# Design review: a minibinder against precorrin-2 dehydrogenase

Target, precorrin-2 dehydrogenase from Euryarchaeota (possibly a single domain): MIPLMLDLAGRRVLIFGGGDVGARKAAYFEHEAEVTVISRSFSPALDDLAIRRQKVDLSTLADEELRTLLQDAFLVVAATSDPGLNDRIGRMCAERGILFNNAAGEPGDVTIPSVVRGRNYLVAISTRGKSPAVSRYLRMQLEAEYADLDLMIDLQDEVRSMLKEIEPVQAKRSRALWSILGDEEIWRTLASDYDRARTLAIERYLYA

Starting binder, 75 residues: SSKLKITGKERYVYPVDNDDNGDGKDDFVVVFVYNLEYDGVPVNVVVVFDISDDDVDDVDDYEDEAEMILLLLFR

Predicted starting complex, target first:
Amino acid sequence: MIPLMLDLAGRRVLIFGGGDVGARKAAYFEHEAEVTVISRSFSPALDDLAIRRQKVDLSTLADEELRTLLQDAFLVVAATSDPGLNDRIGRMCAERGILFNNAAGEPGDVTIPSVVRGRNYLVAISTRGKSPAVSRYLRMQLEAEYADLDLMIDLQDEVRSMLKEIEPVQAKRSRALWSILGDEEIWRTLASDYDRARTLAIERYLYA
Amino acid sequence: SSKLKITGKERYVYPVDNDDNGDGKDDFVVVFVYNLEYDGVPVNVVVVFDISDDDVDDVDDYEDEAEMILLLLFR
């Protein structure tokens, strides 16, 4: 399995299932693609997303009707509570060469990784569907560190710019930036007083 | 000692379609793909930075930042 960066602008992404799982998948694509969520009911988590809703009871659809729903889809996510239905959708995607992600059931063609997105960065993590305990741990670490990580990267970017003006040796710049990363007082200060955290970083590691 | 072991690393720099009007300044995406082991479990991590044309010569500084992010995530 290899990572790909895809431009989904103007592409149709279908998500089967309007529960909390479907909503998380819809949120992943909402600003990147033309997203439609297909379900008989919809979680409130979908209310604020830039997506289309289509109310359909999939449990009663014939295969030909389901194939009509799949028309022109670039990528499909099966996120219903019925693994058998998810697998049925996947088989129809395979017949038509449509990229498929299965939230619960037989693995599809694509994996949606755990992602943290900041102002200047994105981190995507996958264990390739192995070691659910490690995958859960890493997702929890990302979620716990998200707000502080974004602030630390802002701090690192500011200090790096200052260091480039006064220290031409990259190894010395790296040593200073690594020292900031290991300073727990700076970490504790970031969320409440960014300017103080910056002052601590400068005083301790740039001119000391 | 550390539970984290980097077993593979790849670096990519891509120009991104800049503004729609072609003002002559390009933005870039720097992508680092890491193959890791965490406590013996293989993990793939992709770290992506949006960078300006002014910073494209400083990719080694972003590689350091990506490695710093990895150590934070796995501490």

The site combines an exposed strand edge with a neighboring group of helices. The binder's third strand pairs with that edge through backbone hydrogen bonds to target Asn120, Leu122, Ala124 and Ser126. The binder's helix lies across hydrophobic target residues, including Leu138, Leu142, Leu149, Trp178 and Leu181. Its acidic beginning and the preceding loop face target Arg160, Lys164 and Arg173.

All structures and binding effects described here are computed predictions, not laboratory measurements. Each mutant is compared with the baseline, the best design up to that point, and mutations always refer to the binder.

## Asp64Gln

Asp64Gln gives a predicted gain in affinity. In the binder's helix, Asp64 hydrogen-bonds to target Gln170 and Ser174. Glutamine instead bonds to the backbone of target Ser174 and rests against Trp178.

The longer, neutral side chain probably suits this border between polar and aromatic surface. The gain comes even though binder Asp61 loses its salt bridge to target Arg173 and binder Met68 leaves target Leu177. This mutant becomes the baseline.

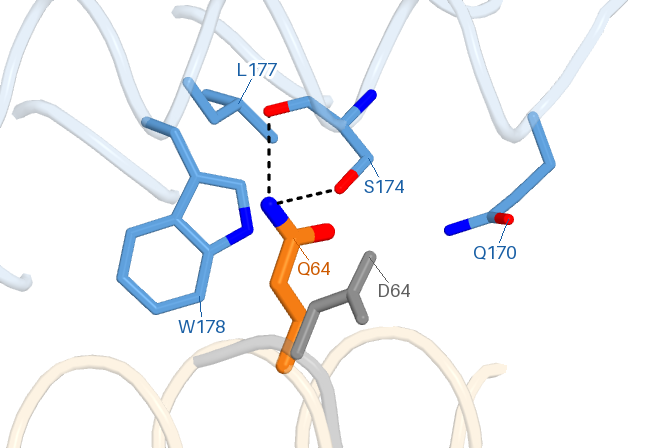
Asp64Gln, with the old side chain in gray, the new one in orange, and target Gln170, Ser174, Leu177 and Trp178 in blue. Only one of the repeated predictions is pictured each time, with dashes for its possible hydrogen bonds; the text follows the consensus of the predictions, so the two can differ.

## Met68Leu

Predicted affinity following Met68Leu turns out essentially unchanged. Methionine at this helix position touches target Trp178 and Leu181, whereas leucine touches Leu181 and Trp187. One hydrophobic arrangement seems to substitute for another, and the baseline keeps Met68.

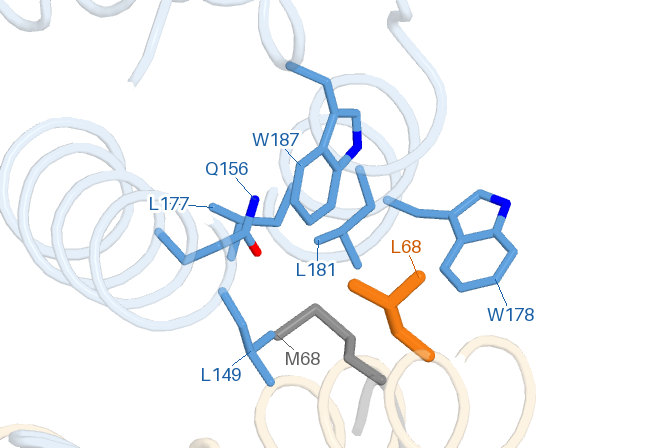
Met68Leu among target residues including Trp178, Leu181 and Trp187.

## Asn44Asp + Leu73Ile

The Asn44Asp + Leu73Ile mutant is predicted to bind the target better. On the third strand, Asp44 preserves the backbone hydrogen bond to target Ser126 and adds packing and a salt bridge with Arg128. In the helix, Ile73 meets target Ile125, Leu138 and Leu142, just as leucine does.

The charge pair is the more visible change, but this comparison cannot separate it from the altered side-chain shape at position 73. Both mutations enter the baseline.

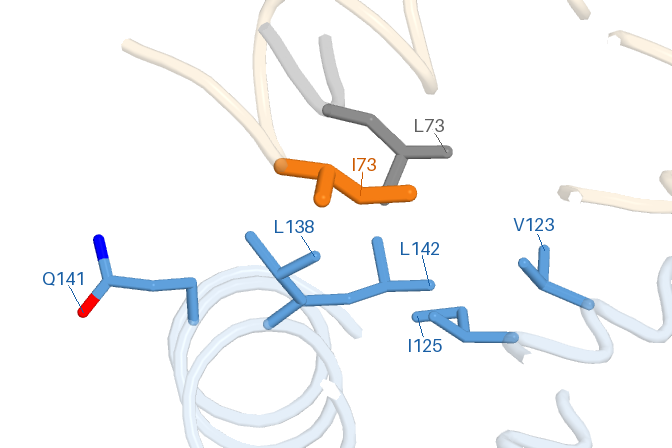
Leu73Ile beside target Val123, Ile125, Leu138, Gln141 and Leu142.

## Met68Ala + Ile73Leu

Met68Ala + Ile73Leu leaves modelled affinity level with the baseline. Alanine retains methionine's contact with target Leu181 but no longer reaches Trp187, while Leu73 keeps isoleucine's partners. A large side chain at position 68 therefore appears dispensable, at least in this pairing. Neither mutation is kept.

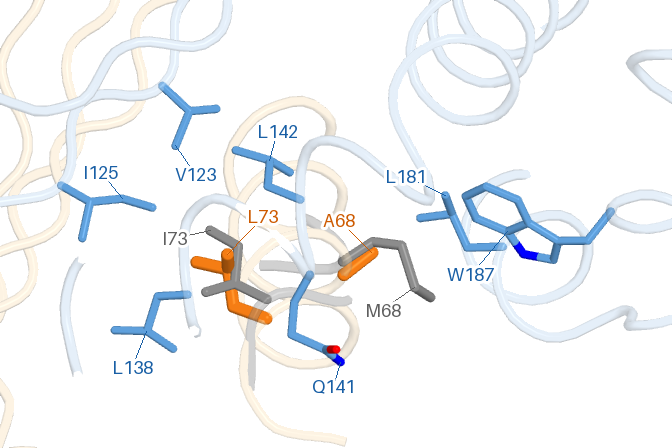
Met68Ala + Ile73Leu with target residues including Ile125, Leu138, Leu142, Leu181 and Trp187.

## Tyr38Leu + Pro42Asp

Computed affinity after Tyr38Leu + Pro42Asp is about the same. On the second strand, Tyr38 leans on target Leu138, while leucine finds no lasting partner. On the third, Pro42 only grazes the target, whereas aspartate lies against target Arg128 and forms a salt bridge with it.

The new charge pair may offset the lost packing, or both may matter little. The baseline stands.

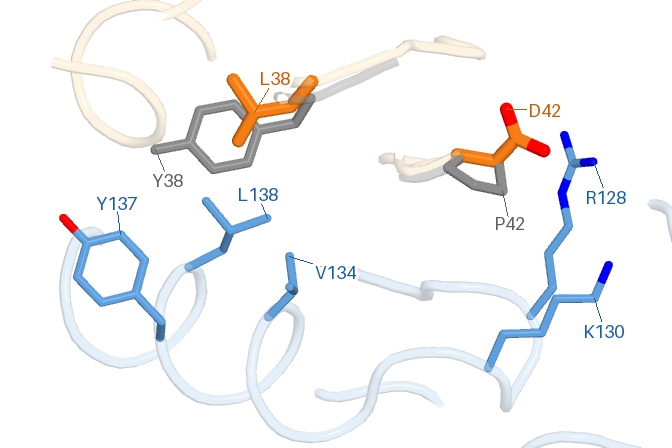
Tyr38Leu + Pro42Asp near target Arg128, Lys130, Val134, Tyr137 and Leu138.

## Val46Asp + Arg75His

The Val46Asp + Arg75His mutant is expected to bind about as well as the baseline. Asp46 keeps the strand's backbone bond to target Ala124 but gives up valine's contact with Pro3, and binder Val48 loses target Met5. At the binder's C-terminus, histidine only brushes target Gln141 and Glu145, replacing arginine's salt bridge to Glu145.

These side-chain contacts seem to contribute little while the backbone pairing holds. Neither mutation is carried forward.

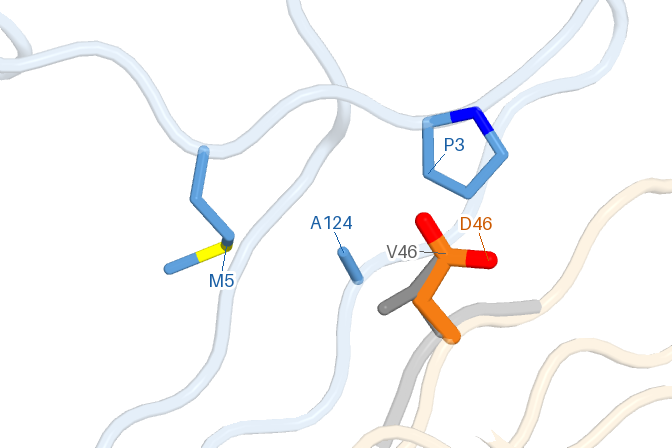
Val46Asp next to target Pro3, Met5 and Ala124.

## Val41Met + Tyr62Asp

Val41Met + Tyr62Asp brings a large predicted loss of affinity. On the third strand, methionine at position 41 contacts target Ser131 where valine contacts Thr127. In the helix, Tyr62 hydrogen-bonds to target Asp157 and Arg160 and lies along the arginine, while aspartate makes no stable contact.

Nearby contacts rearrange. Binder Asp61, for example, gains a salt bridge to target Lys164 but loses its bond to Ser174, and binder Asp54 and Asp58 lose contacts with target Lys164 and Arg160, respectively. Replacing an aromatic ring with another carboxylate may unsettle this acidic stretch, although Met41 could share the blame. Both mutations are dropped.

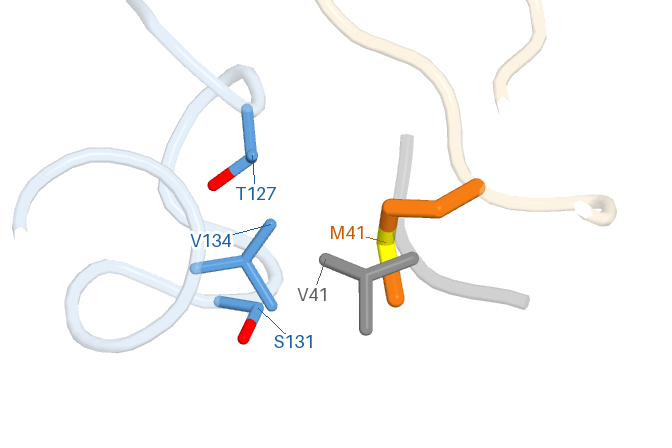
Val41Met beside target Thr127, Ser131 and Val134.

## Asp44Leu + Phe74Gln

Predicted affinity following Asp44Leu + Phe74Gln turns out lower. Leu44 maintains the backbone bond to target Ser126 but loses the packing and salt bridge with Arg128. At the end of the helix, glutamine gives up phenylalanine's contact with target Leu138.

The mutant puts a hydrophobic group beside a charge and a polar group beside a hydrophobic patch. Either mismatch could explain the loss, and neither mutation is retained.

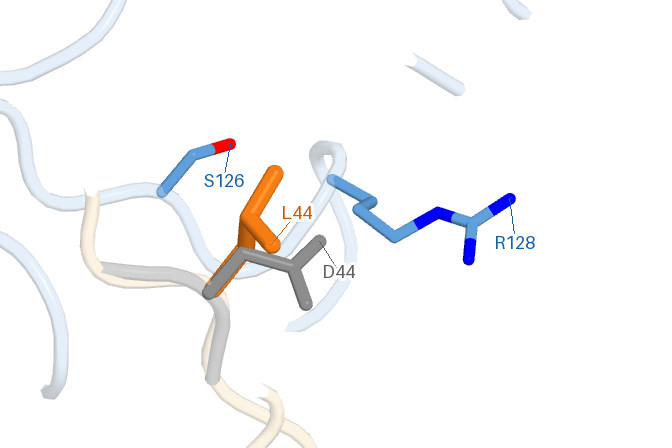
Asp44Leu with target Ser126 and Arg128.

## Val46Leu + Phe74Trp

The Val46Leu + Phe74Trp mutant is modelled to bind the target worse. Leu46 still touches target Pro3 and pairs with Ala124, and Trp74 still meets target Leu138. Elsewhere, binder Ile69 loses contact with target Val123.

The contacts do not clearly explain the result, though extra bulk at either position might disturb how the strand and helix sit. The baseline keeps Val46 and Phe74.

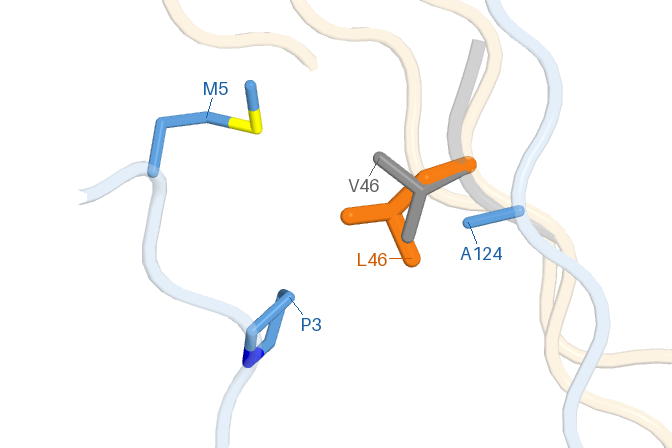
Val46Leu alongside target Pro3, Met5 and Ala124.

## Arg11Val + Leu71Asn

Arg11Val + Leu71Asn yields a computed gain in affinity. Neither position 11, on the first strand, nor position 71, in the helix, holds a persistent target contact in the baseline or the mutant. New packing appears elsewhere, between binder Asp50 and target Asn120 and between binder Met68 and target Leu149.

The effect may be indirect, perhaps through the binder's own fold, and cannot be assigned to either mutation alone. Both join the baseline.

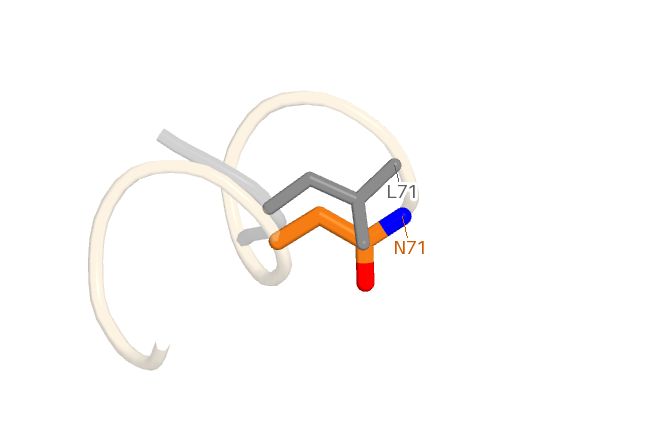
Leu71Asn, with no target residue near enough to be drawn.

## Asp61Gln + Ile73Leu

Modelled affinity after Asp61Gln + Ile73Leu remains about the same. Early in the helix, Gln61 replaces aspartate's salt bridge to target Arg160 with a hydrogen bond and stays in touch with Ser174 and Leu177. Neighboring binder Asp60 gains hydrogen bonds to target Gln170 and Ser174. Leu73 keeps target Ile125 and Leu142 but loses Leu138.

Hydrogen bonding may be able to stand in for the charge at position 61. The baseline is unchanged.

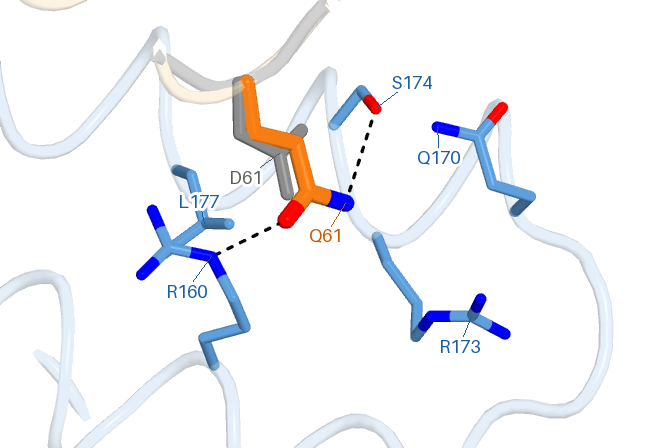
Asp61Gln among target Arg160, Gln170, Arg173, Ser174 and Leu177.

## Asp44Glu

The Asp44Glu mutant is predicted to bind about as well as the baseline. Glutamate preserves the backbone bond to target Ser126 but, despite carrying the same charge, loses the salt bridge to Arg128. This single change suggests that the bridge adds little, as is common for charge pairs exposed to water. Asp44 stays.

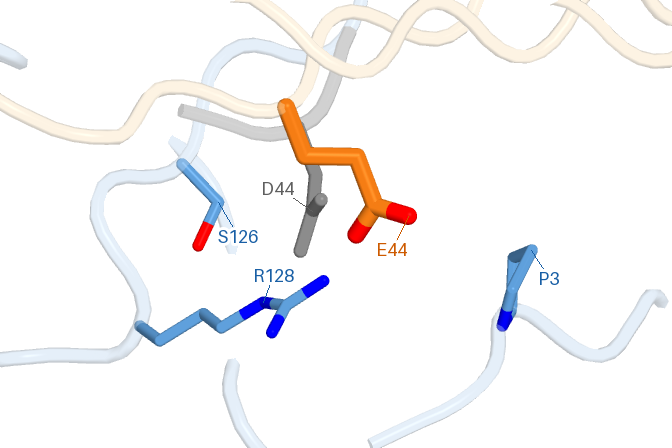
Asp44Glu near target Pro3, Ser126 and Arg128.

## Asp44Asn + Ile73Leu

Asp44Asn + Ile73Leu comes out on a par with the baseline in predicted affinity. Asn44 keeps the backbone bond to target Ser126 without the Arg128 salt bridge, and Leu73 loses target Leu138 while holding Ile125 and Leu142.

This exactly reverses an earlier favorable pair at no clear cost, so that pair's benefit may depend on the surrounding sequence. Asp44 and Ile73 remain in the baseline.

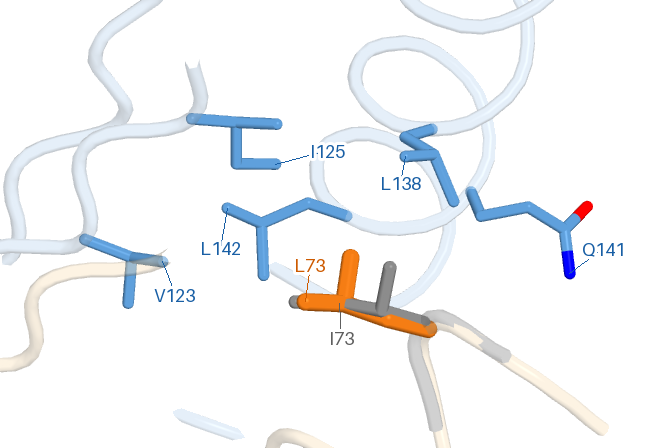
Ile73Leu with target residues including Ile125, Leu138 and Leu142.

## Gln64Leu + Glu65His

Computed affinity following Gln64Leu + Glu65His turns out lower. Leu64 keeps target Trp178 and adds Leu177, but its side chain cannot hydrogen-bond to the Ser174 backbone. Binder Glu65 touches target Gln156 and forms a salt bridge with Arg160, despite lying near the like-charged Asp157. Histidine instead contacts target Ile153 and hydrogen-bonds to Asp157.

Binder Asp58 and Asp61 also lose contacts with target Arg160 and Ser174, respectively. Disrupting this polar network plausibly costs more than the added packing and relieved repulsion return, though the mutations' effects cannot be separated. Neither is kept.

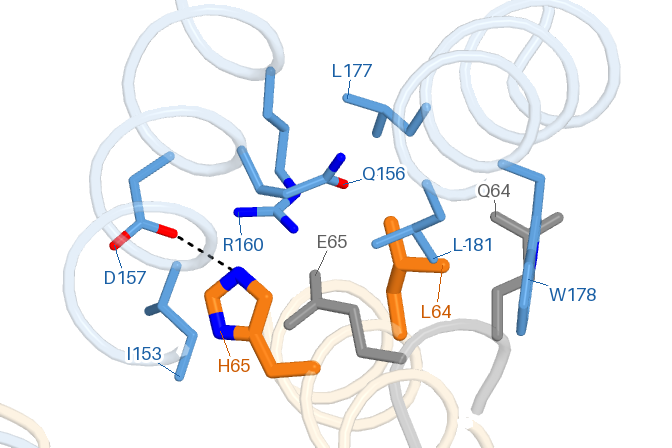
Gln64Leu + Glu65His facing target residues including Ile153, Asp157, Arg160, Leu177 and Trp178.

## Pro42Glu

The Pro42Glu mutant is expected to bind much as the baseline does. Proline skims target Ser126, Thr127 and Arg128, whereas glutamate forms a salt bridge with Arg128. As with aspartate at this position, pairing with that arginine brings no evident advantage. Pro42 stays.

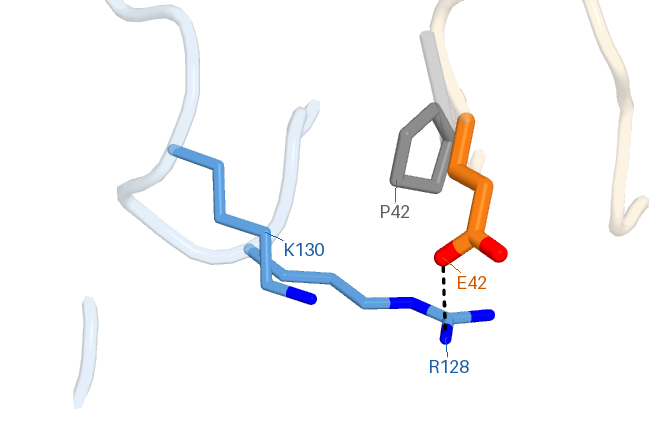
Pro42Glu beside target Arg128 and Lys130.

## Tyr62Phe

Tyr62Phe leaves predicted affinity roughly level. Phenylalanine loses tyrosine's hydrogen bond to target Arg160 but still lies against that side chain. The hydroxyl thus seems dispensable. The ring may matter more, which would fit the large predicted loss in the mutant containing Asp62. Tyr62 is retained.

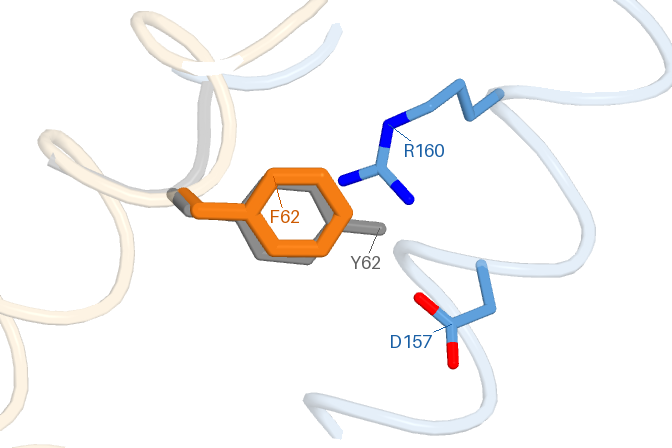
Tyr62Phe next to target Asp157 and Arg160.

## Arg11Val + Asn44Asp + Asp64Gln + Leu71Asn + Leu73Ile

The best design overall carries these five mutations. It is predicted to bind far better than the starting binder, and its interface is modelled with confidence.

Final binder: SSKLKITGKEVYVYPVDNDDNGDGKDDFVVVFVYNLEYDGVPVDVVVVFDISDDDVDDVDDYEQEAEMILNLIFR

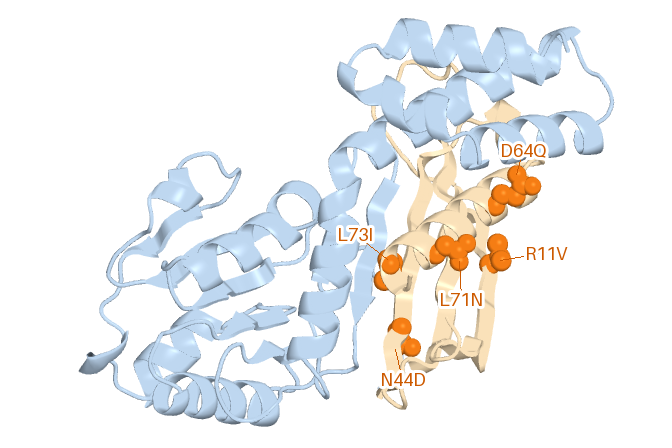
The final complex, with the target in pale blue, the binder in pale orange, and side chains that differ from the start as orange spheres.

## What this target wants from a binder

The predictions favor a strand paired with the target's edge through the backbones of binder positions 44, 46, 48 and 50. Between them, hydrophobic Val43, Val47 and Phe49 cover target Leu138, Val123 and Tyr121, respectively. Salt bridges to target Arg128 appear optional.

Along the helix, the favored design places hydrophobic side chains at positions 68, 69, 73 and 74, against target residues including Ile125, Leu138, Leu142, Leu149 and Leu181. Position 68 tolerates smaller residues, and position 73 accepts leucine or isoleucine.

The clearest single preference is glutamine over aspartate at position 64, where it both bonds to the backbone of target Ser174 and touches Trp178. Around target Arg160, the predictions favor an aromatic ring at binder position 62, supported by a hydrogen-bonding residue at 61 and glutamate at 65. Binder Val11 and Asn71 are worth keeping together, although neither directly engages the target.

The changes to avoid are known only as pairs: a longer residue at 41 with an acid at 62, which gives the largest predicted loss; a hydrophobic residue at 44 with a polar one at 74; extra bulk at both 46 and 74; and leucine at 64 with histidine at 65.